# Side-chain swaps in a minibinder against a PemK/MazF family toxin

The starting design is a 70-residue minibinder that lays two helices and their connecting loop against its target, a bacterial PemK/MazF family toxin from a type II toxin-antitoxin system.

Target sequence: MAEIRQGELYWCDLGEDDMRPVVVLQNDVVNASRLQTVIVAALTTKLGRSRAPGNVLLDLSEGDLPKQSVVNVSQIFTVHRDQLQTHIGQLSLIRVQQLLDGLWVLLEPRSLP

Starting design: SRARAERIEAQINAARFELLGLLRQLYDAREAAERRGDDPDDDPVVRDLEERIRRVKERSERLLRELAAQ

In silico complex, binder last:
């Protein structure tokens, strides 16, 4: 397996005939370690999902994706490295930061009104 | 220069904190609209927050390009 890097896009086997693009979220220090699991976010071509706060609408052809997509930060998976199949492309550091900020808004401790 | 790069980095960090605040407000505004029985996609507060988020993201992208040119 080639070295996996943060922001890379892969076709991912999610089981039960569910093959979708995912983006690698974990940093490259972790990617270079012996850890065999990878934290990823799923992508969708349902572009209306871009209205959910924190999701990121990608530009046409961004990341060499075959269809315009949204990164869904609310669909996070831990997968084994072997579930990452065909490499598609890579998102920029700017996009990775947007995804991580979007994810943080969903996870951060908050005081209720 | 190093001083310019440090100033640009500070602006990027400030924009990221602004973005986080706007995203929190957007999440809350969408939930409030749903609780009222309104369509959050048509809510004027939601739409205003979305535009402000777009502008902050554009500013962050400009700042990152400026930093890369240093």
């Amino acid at each position: 397996m080639a070295e996996i890097r943060q922001g890379e896009l892969y076709w991912c086997d999610l089981g039960e005939d569910d093959m979708r693009p995912v983006v690698v979220l974990q940093n490259d220090v972790v990617n270079a370690s012996r850890l065999q699991t990878v934290i990823v976010a799923a992508l969708t071509t349902k572009l209306g999902r871009s209205r959910a706060p924190g999701n990121v609408l990608l530009d046409l052809s961004e990341g060499d994706l075959p269809k315009q997509s949204v990164v869904n930060v609310s669909q996070i998976f831990t997968v084994h490295r072997d579930q990452l199949q065909t490499h598609i492309g890579q998102l920029s550091l700017i996009r990775v930061q947007q995804l991580l900020d979007g994810l943080w808004v969903l996870l951060e401790p908050r005081s209720l009104p | 220069s190093r001083a310019r790069a440090e100033r640009i980095e500070a602006q990027i960090n400030a924009a990221r904190f602004e973005l986080l605040g706007l995203l929190r407000q957007l999440y809350d505004a969408r939930e409030a609209a749903e609780r009222r029985g309104d369509d959050p996609d048509d809510d004027p507060v939601v739409r205003d927050l979305e535009e402000r988020i777009r502008r902050v993201k554009e500013r962050s992208e400009r700042l990152l390009r400026e930093l890369a040119a240093q």

The binder's first helix runs from target D101 past V105 toward E108, R110 and the loop residue P53. Its second helix lies against target I94 and Q98, while binder D41 and E50 pair with target R51. All structures and binding outcomes here are computed, not measured. Each trial alters the working design, meaning the best so far, and swaps always refer to binder residues.

## 1. Y27→L + L64→Y

Binder Y27 rests on target P53, and L64 on target I94. The double mutant should bind more avidly than the starting design, and becomes the working design.

L27 keeps the proline contact, while Y64 spans target L93 and I94. Binder E61 trades its contacts with target I94 and Q98 for a salt bridge to R95, and binder L20 leaves target W104. The ring's wider hydrophobic coverage may explain the gain, though neither swap is tested alone.

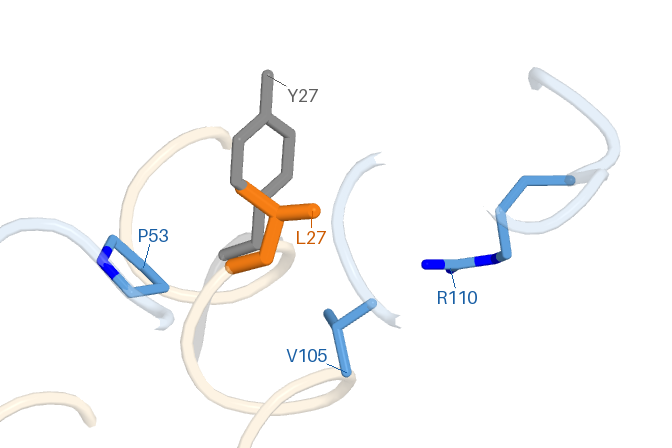
Y27→L beside target P53, V105 and R110, with the old side chain gray, the new one orange and target residues blue. Throughout, dashed lines are the polar contacts of just the one model drawn; the description keeps to bonds found in a majority of the models.

## 2. L23→S + R24→H

Binder L23 lies against target V105, and R24 forms a salt bridge with target E108. This variant is predicted to be a far weaker binder than the working design, and is dropped.

It cannot be placed reliably on the target, so its contacts are unknown. Losing a hydrophobic contact and a neighboring charge pair together may unseat the first helix.

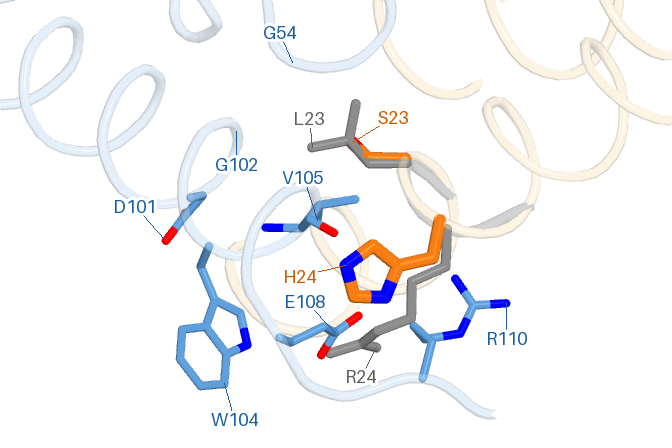
L23→S + R24→H overlaid on the working design's pose, near target D101, V105 and E108.

## 3. L26→V

Binder L26 touches target P53. Computationally, the valine mutant binds comparably to the working design, which keeps its leucine.

V26 still reaches the proline, and binder E61 regains its hydrogen bond to target Q98. A shorter hydrophobic side chain apparently suffices here.

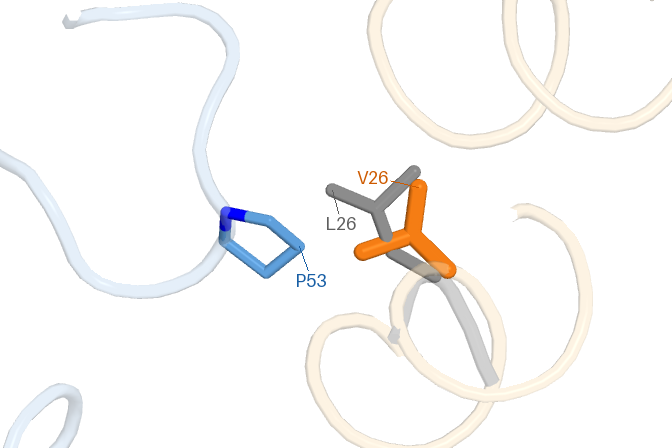
L26→V next to target P53.

## 4. S60→I

Binder S60 only grazes target I94. With isoleucine, predicted affinity stays about where it was, and the swap is not kept.

I60 finds no lasting partner. Binder L20 returns to target W104, but binder K57 and E61 lose touch with target Q98 and R95, respectively. Hydrophobic bulk alone seems to add little at this position.

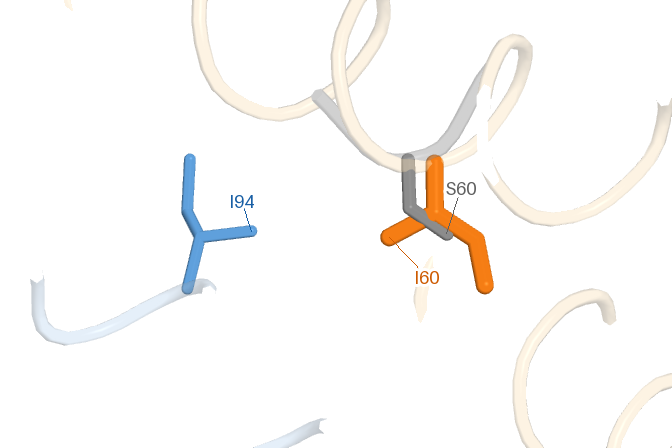
S60→I next to target I94.

## 5. L26→H + E61→I

Binder L26 sits on target P53, while E61 pairs with target R95. The prediction is enhanced binding, and both swaps enter the working design.

H26 holds the proline contact, and I61 lies against R95, presumably along its aliphatic stem. Binder K57 gains a backbone hydrogen bond with target Q98, and S60 settles onto target I94. A closer fit of the second helix may outweigh the lost salt bridge, although the histidine could also contribute.

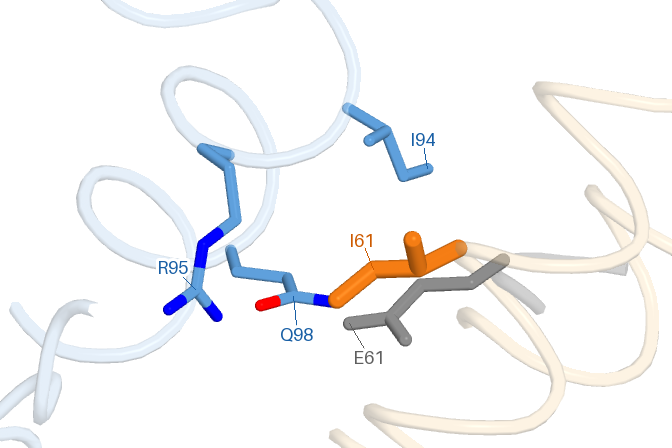
E61→I among target I94, R95 and Q98.

## 6. R24→Q + R30→Q

Binder R24 pairs with target E108, and R30 touches target P53 close to the similarly charged R51. The mutant should bind less avidly than the working design, and is set aside.

Q24 contacts target V105 and hydrogen-bonds to E108, while Q30 keeps P53 and bonds to the backbone of R51. Any relief of repulsion seems insufficient, perhaps because a neutral hydrogen bond poorly replaces the E108 salt bridge.

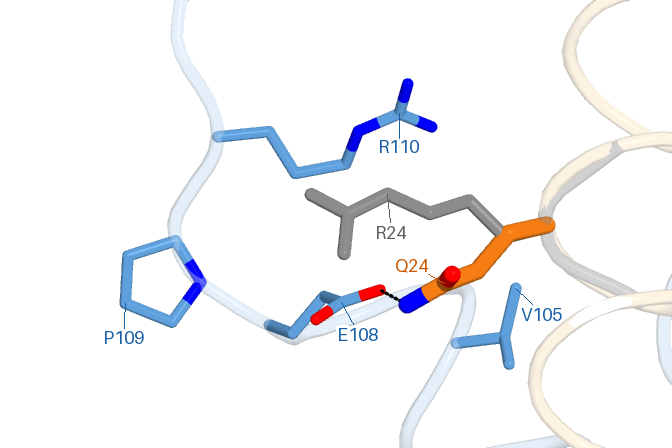
R24→Q near target V105, E108 and R110.

## 7. R16→I + E50→V

Binder R16 lies along target Q97 and forms a salt bridge with D101, while binder E50 forms one with target R51. The variant is expected to be a much weaker binder, so the working design stands.

The model yields no trustworthy arrangement of the complex. Neither hydrophobic replacement can pair with a charge, which probably costs the binder anchors on both helices.

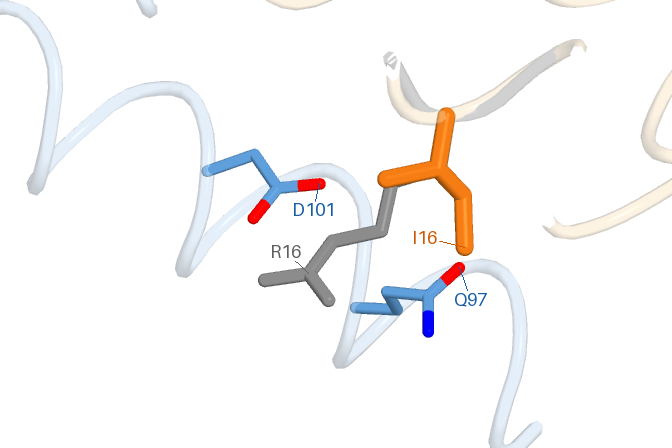
R16→I overlaid on the working design's pose, beside target Q97 and D101.

## 8. L20→H + D28→S

Binder L20 rests against target D101, and D28 pairs with target R110. Computationally, this mutant compares very unfavorably with the working design, and is discarded.

H20 hydrogen-bonds to D101, and S28 to R110, so both partners remain engaged. The likely costs are a lost charge pair and a polar ring in place of a nonpolar side chain, in unknown proportions.

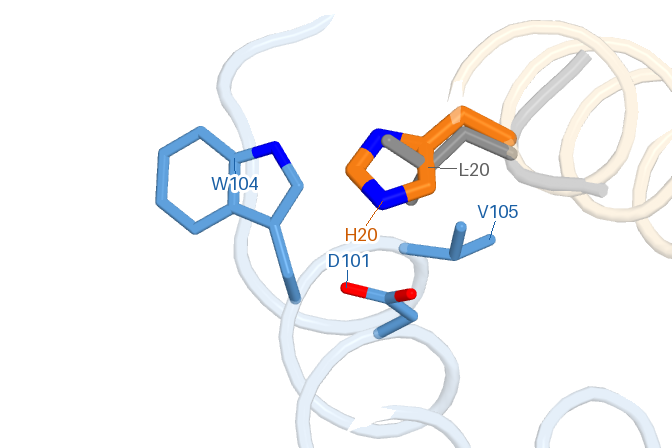
L20→H near target D101, W104 and V105.

## 9. H26→Q + E50→D

Binder H26 contacts target P53, and E50 both lies against target R51 and pairs with its charge. With these swaps, predicted affinity falls, and neither is retained.

Q26 merely brushes target R51, P53 and G54. The shorter D50 preserves the salt bridge but not the close packing, and binder I61 leaves target R95. This suggests that shape matters even when charge is conserved.

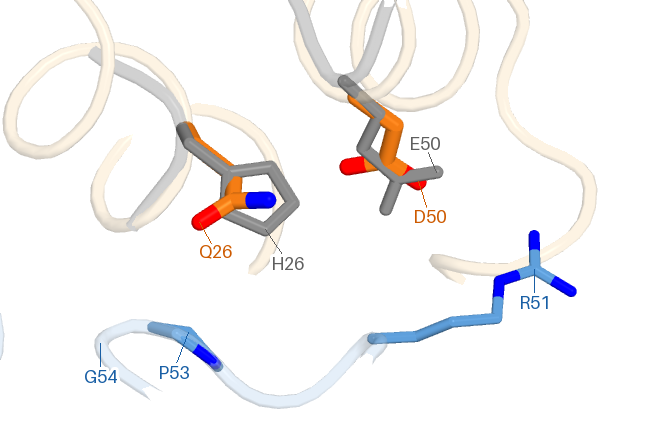
H26→Q + E50→D around target R51, P53 and G54.

## 10. R30→E + K57→T

Binder R30 touches target P53 near R51. Binder K57 hydrogen-bonds to the backbone of target N55 and engages Q98 through packing and a backbone hydrogen bond. The prediction is sharply reduced binding, leaving the working design unchanged.

E30 keeps the proline contact but forms no salt bridge with R51. T57 only skims target R95 and Q98, and binder I61 loses R95. Threonine is probably too short to span the target's loop and helix as lysine does.

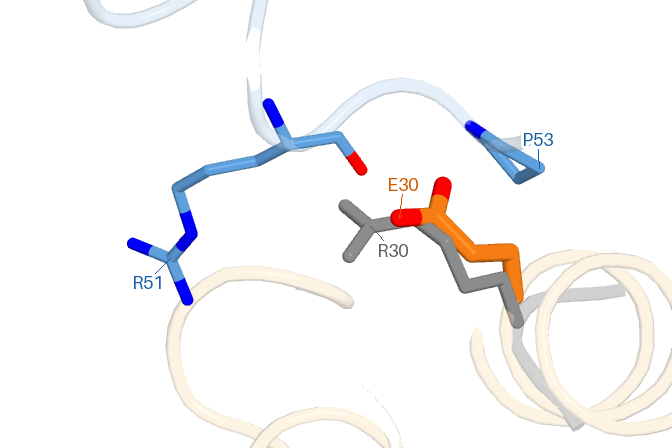
R30→E beside target R51 and P53.

## 11. R24→I + S60→D

Binder R24 pairs with target E108, and S60 touches target I94. The mutant should bind far less avidly than the working design, and is not adopted.

I24 contacts target V105 but abandons E108, while D60 sets a negative charge against the hydrophobic I94. Either could be costly, though the missing E108 salt bridge echoes trial 6.

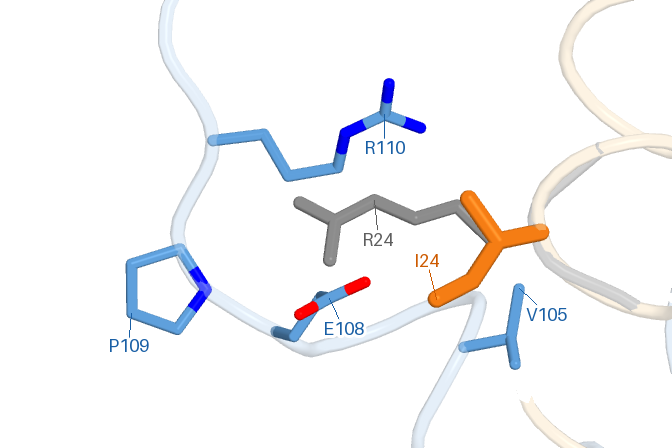
R24→I near target V105, E108 and R110.

## 12. L20→A

Binder L20 lies against target D101. The alanine variant is a weaker binder in the model, so leucine stays.

A20 makes only glancing contact with target V105, and a new contact between binder L27 and V105 does not compensate. This single swap suggests that leucine's bulk fills useful space against the target helix.

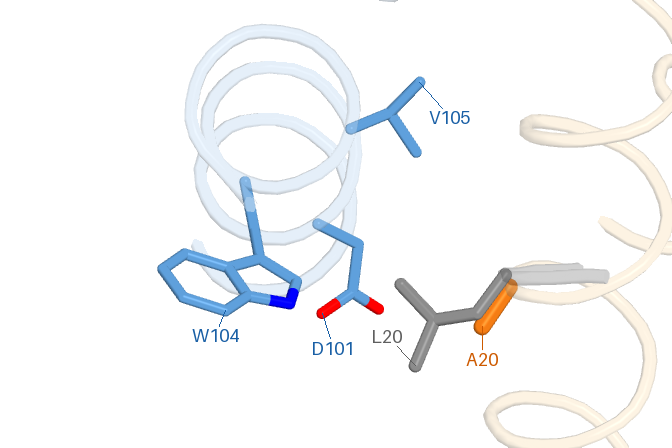
L20→A near target D101, W104 and V105.

## 13. L20→Q + E50→K

Binder L20 contacts target D101, and E50 pairs with target R51. Computationally, the mutant binds much less favorably than the working design, and is passed over.

Q20 hydrogen-bonds to D101, but binder R16 no longer lies snugly against that aspartate. K50 has no stable partner, and binder D41 loses its backbone bond to R51. Charge reversal plausibly repels the arginine, and a polar residue at position 20 again offers no rescue.

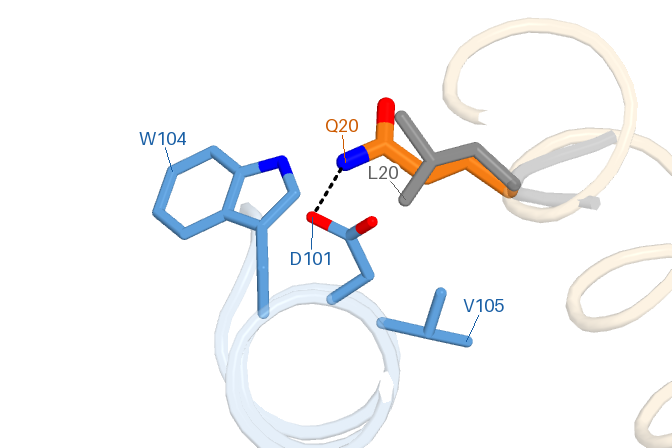
L20→Q near target D101, W104 and V105.

## 14. R16→W + D41→T

Binder R16 touches target Q97 and pairs with D101. Binder D41 holds target R51 through packing, a salt bridge and a backbone hydrogen bond. Predicted affinity drops steeply, and the working design is kept.

W16 touches and hydrogen-bonds to D101, while T41 retains only the backbone bond. Both salt bridges disappear, which likely accounts for the decline.

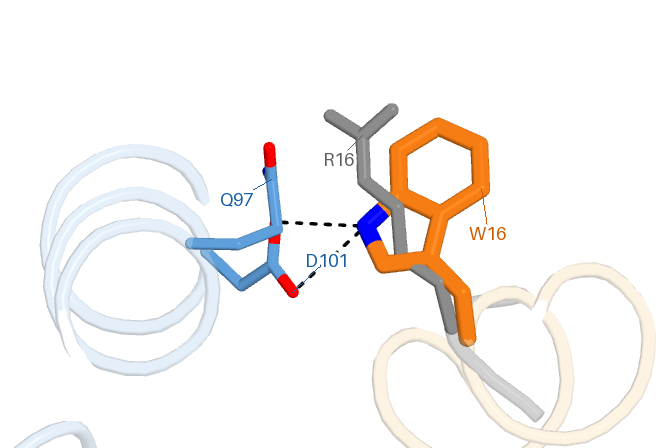
R16→W beside target Q97 and D101.

## 15. S60→Q

Binder S60 rests on target I94. The prediction is enhanced binding, and glutamine joins the working design.

Q60 keeps that contact and adds a hydrogen bond to target Q98. Its stem can lie along I94 while its neutral amide reaches a polar partner, a combination that neither isoleucine nor aspartate achieves and that probably explains the gain.

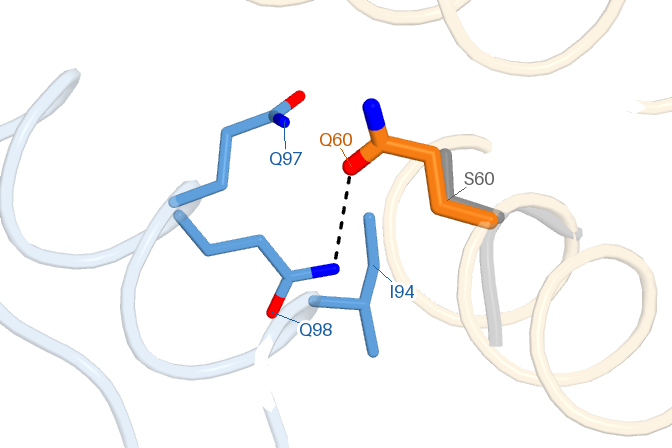
S60→Q among target I94, Q97 and Q98.

## 16. D41→A + E50→Q

Binder D41 and E50 both form salt bridges with target R51. The mutant should bind less avidly than the working design, and is not carried forward.

A41 loses consistent contact with the target, while Q50 lies against R51 and hydrogen-bonds to its backbone. Binder R30 and R47 are no longer close to R51, but reduced repulsion apparently cannot repay the loss of its acidic partners.

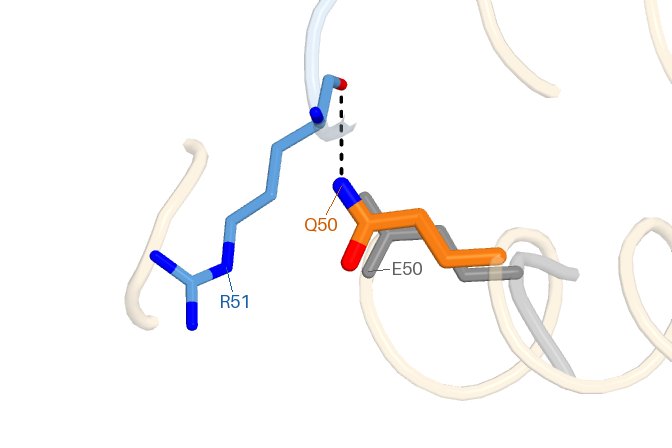
E50→Q next to target R51.

## The final design and what the target favors

The best design overall comes from trial 15 and carries L26→H + Y27→L + S60→Q + E61→I + L64→Y. It is predicted to bind far better than the starting design, with a confidently modelled interface.

Final design: SRARAERIEAQINAARFELLGLLRQHLDAREAAERRGDDPDDDPVVRDLEERIRRVKERQIRLYRELAAQ

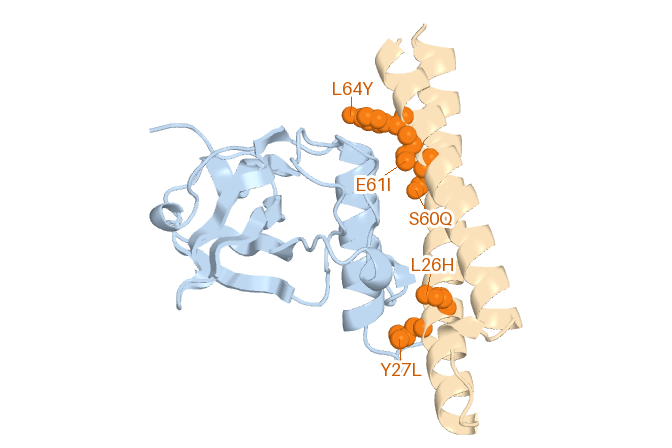
The whole final complex, with the target pale blue, the binder pale orange and side chains that differ from the start as orange spheres.

The predictions favor complementary charges: binder R16 against target D101, R24 against E108, D28 against R110, and D41 and E50 around R51. Every variant that disturbs these binder residues is predicted to bind less well, although each carries two swaps, leaving individual contributions uncertain.

Between these anchors, the predictions favor leucine at binder position 20 and, less certainly, 23, facing target D101 and V105. Target P53 accepts leucine, valine or histidine at binder position 26 and leucine or tyrosine at 27. On the binder's second helix, the favored set is a long K57 reaching target N55 and Q98, Q60 bridging I94 and Q98, a hydrophobic I61 against R95, and an aromatic Y64 over L93 and I94. Of these, only Q60 is supported by a single swap.

The predictions argue against shrinking binder L20 or making it polar, shortening K57 or E50, and neutralizing or reversing the anchoring charges, even where a hydrogen bond takes the place of a salt bridge.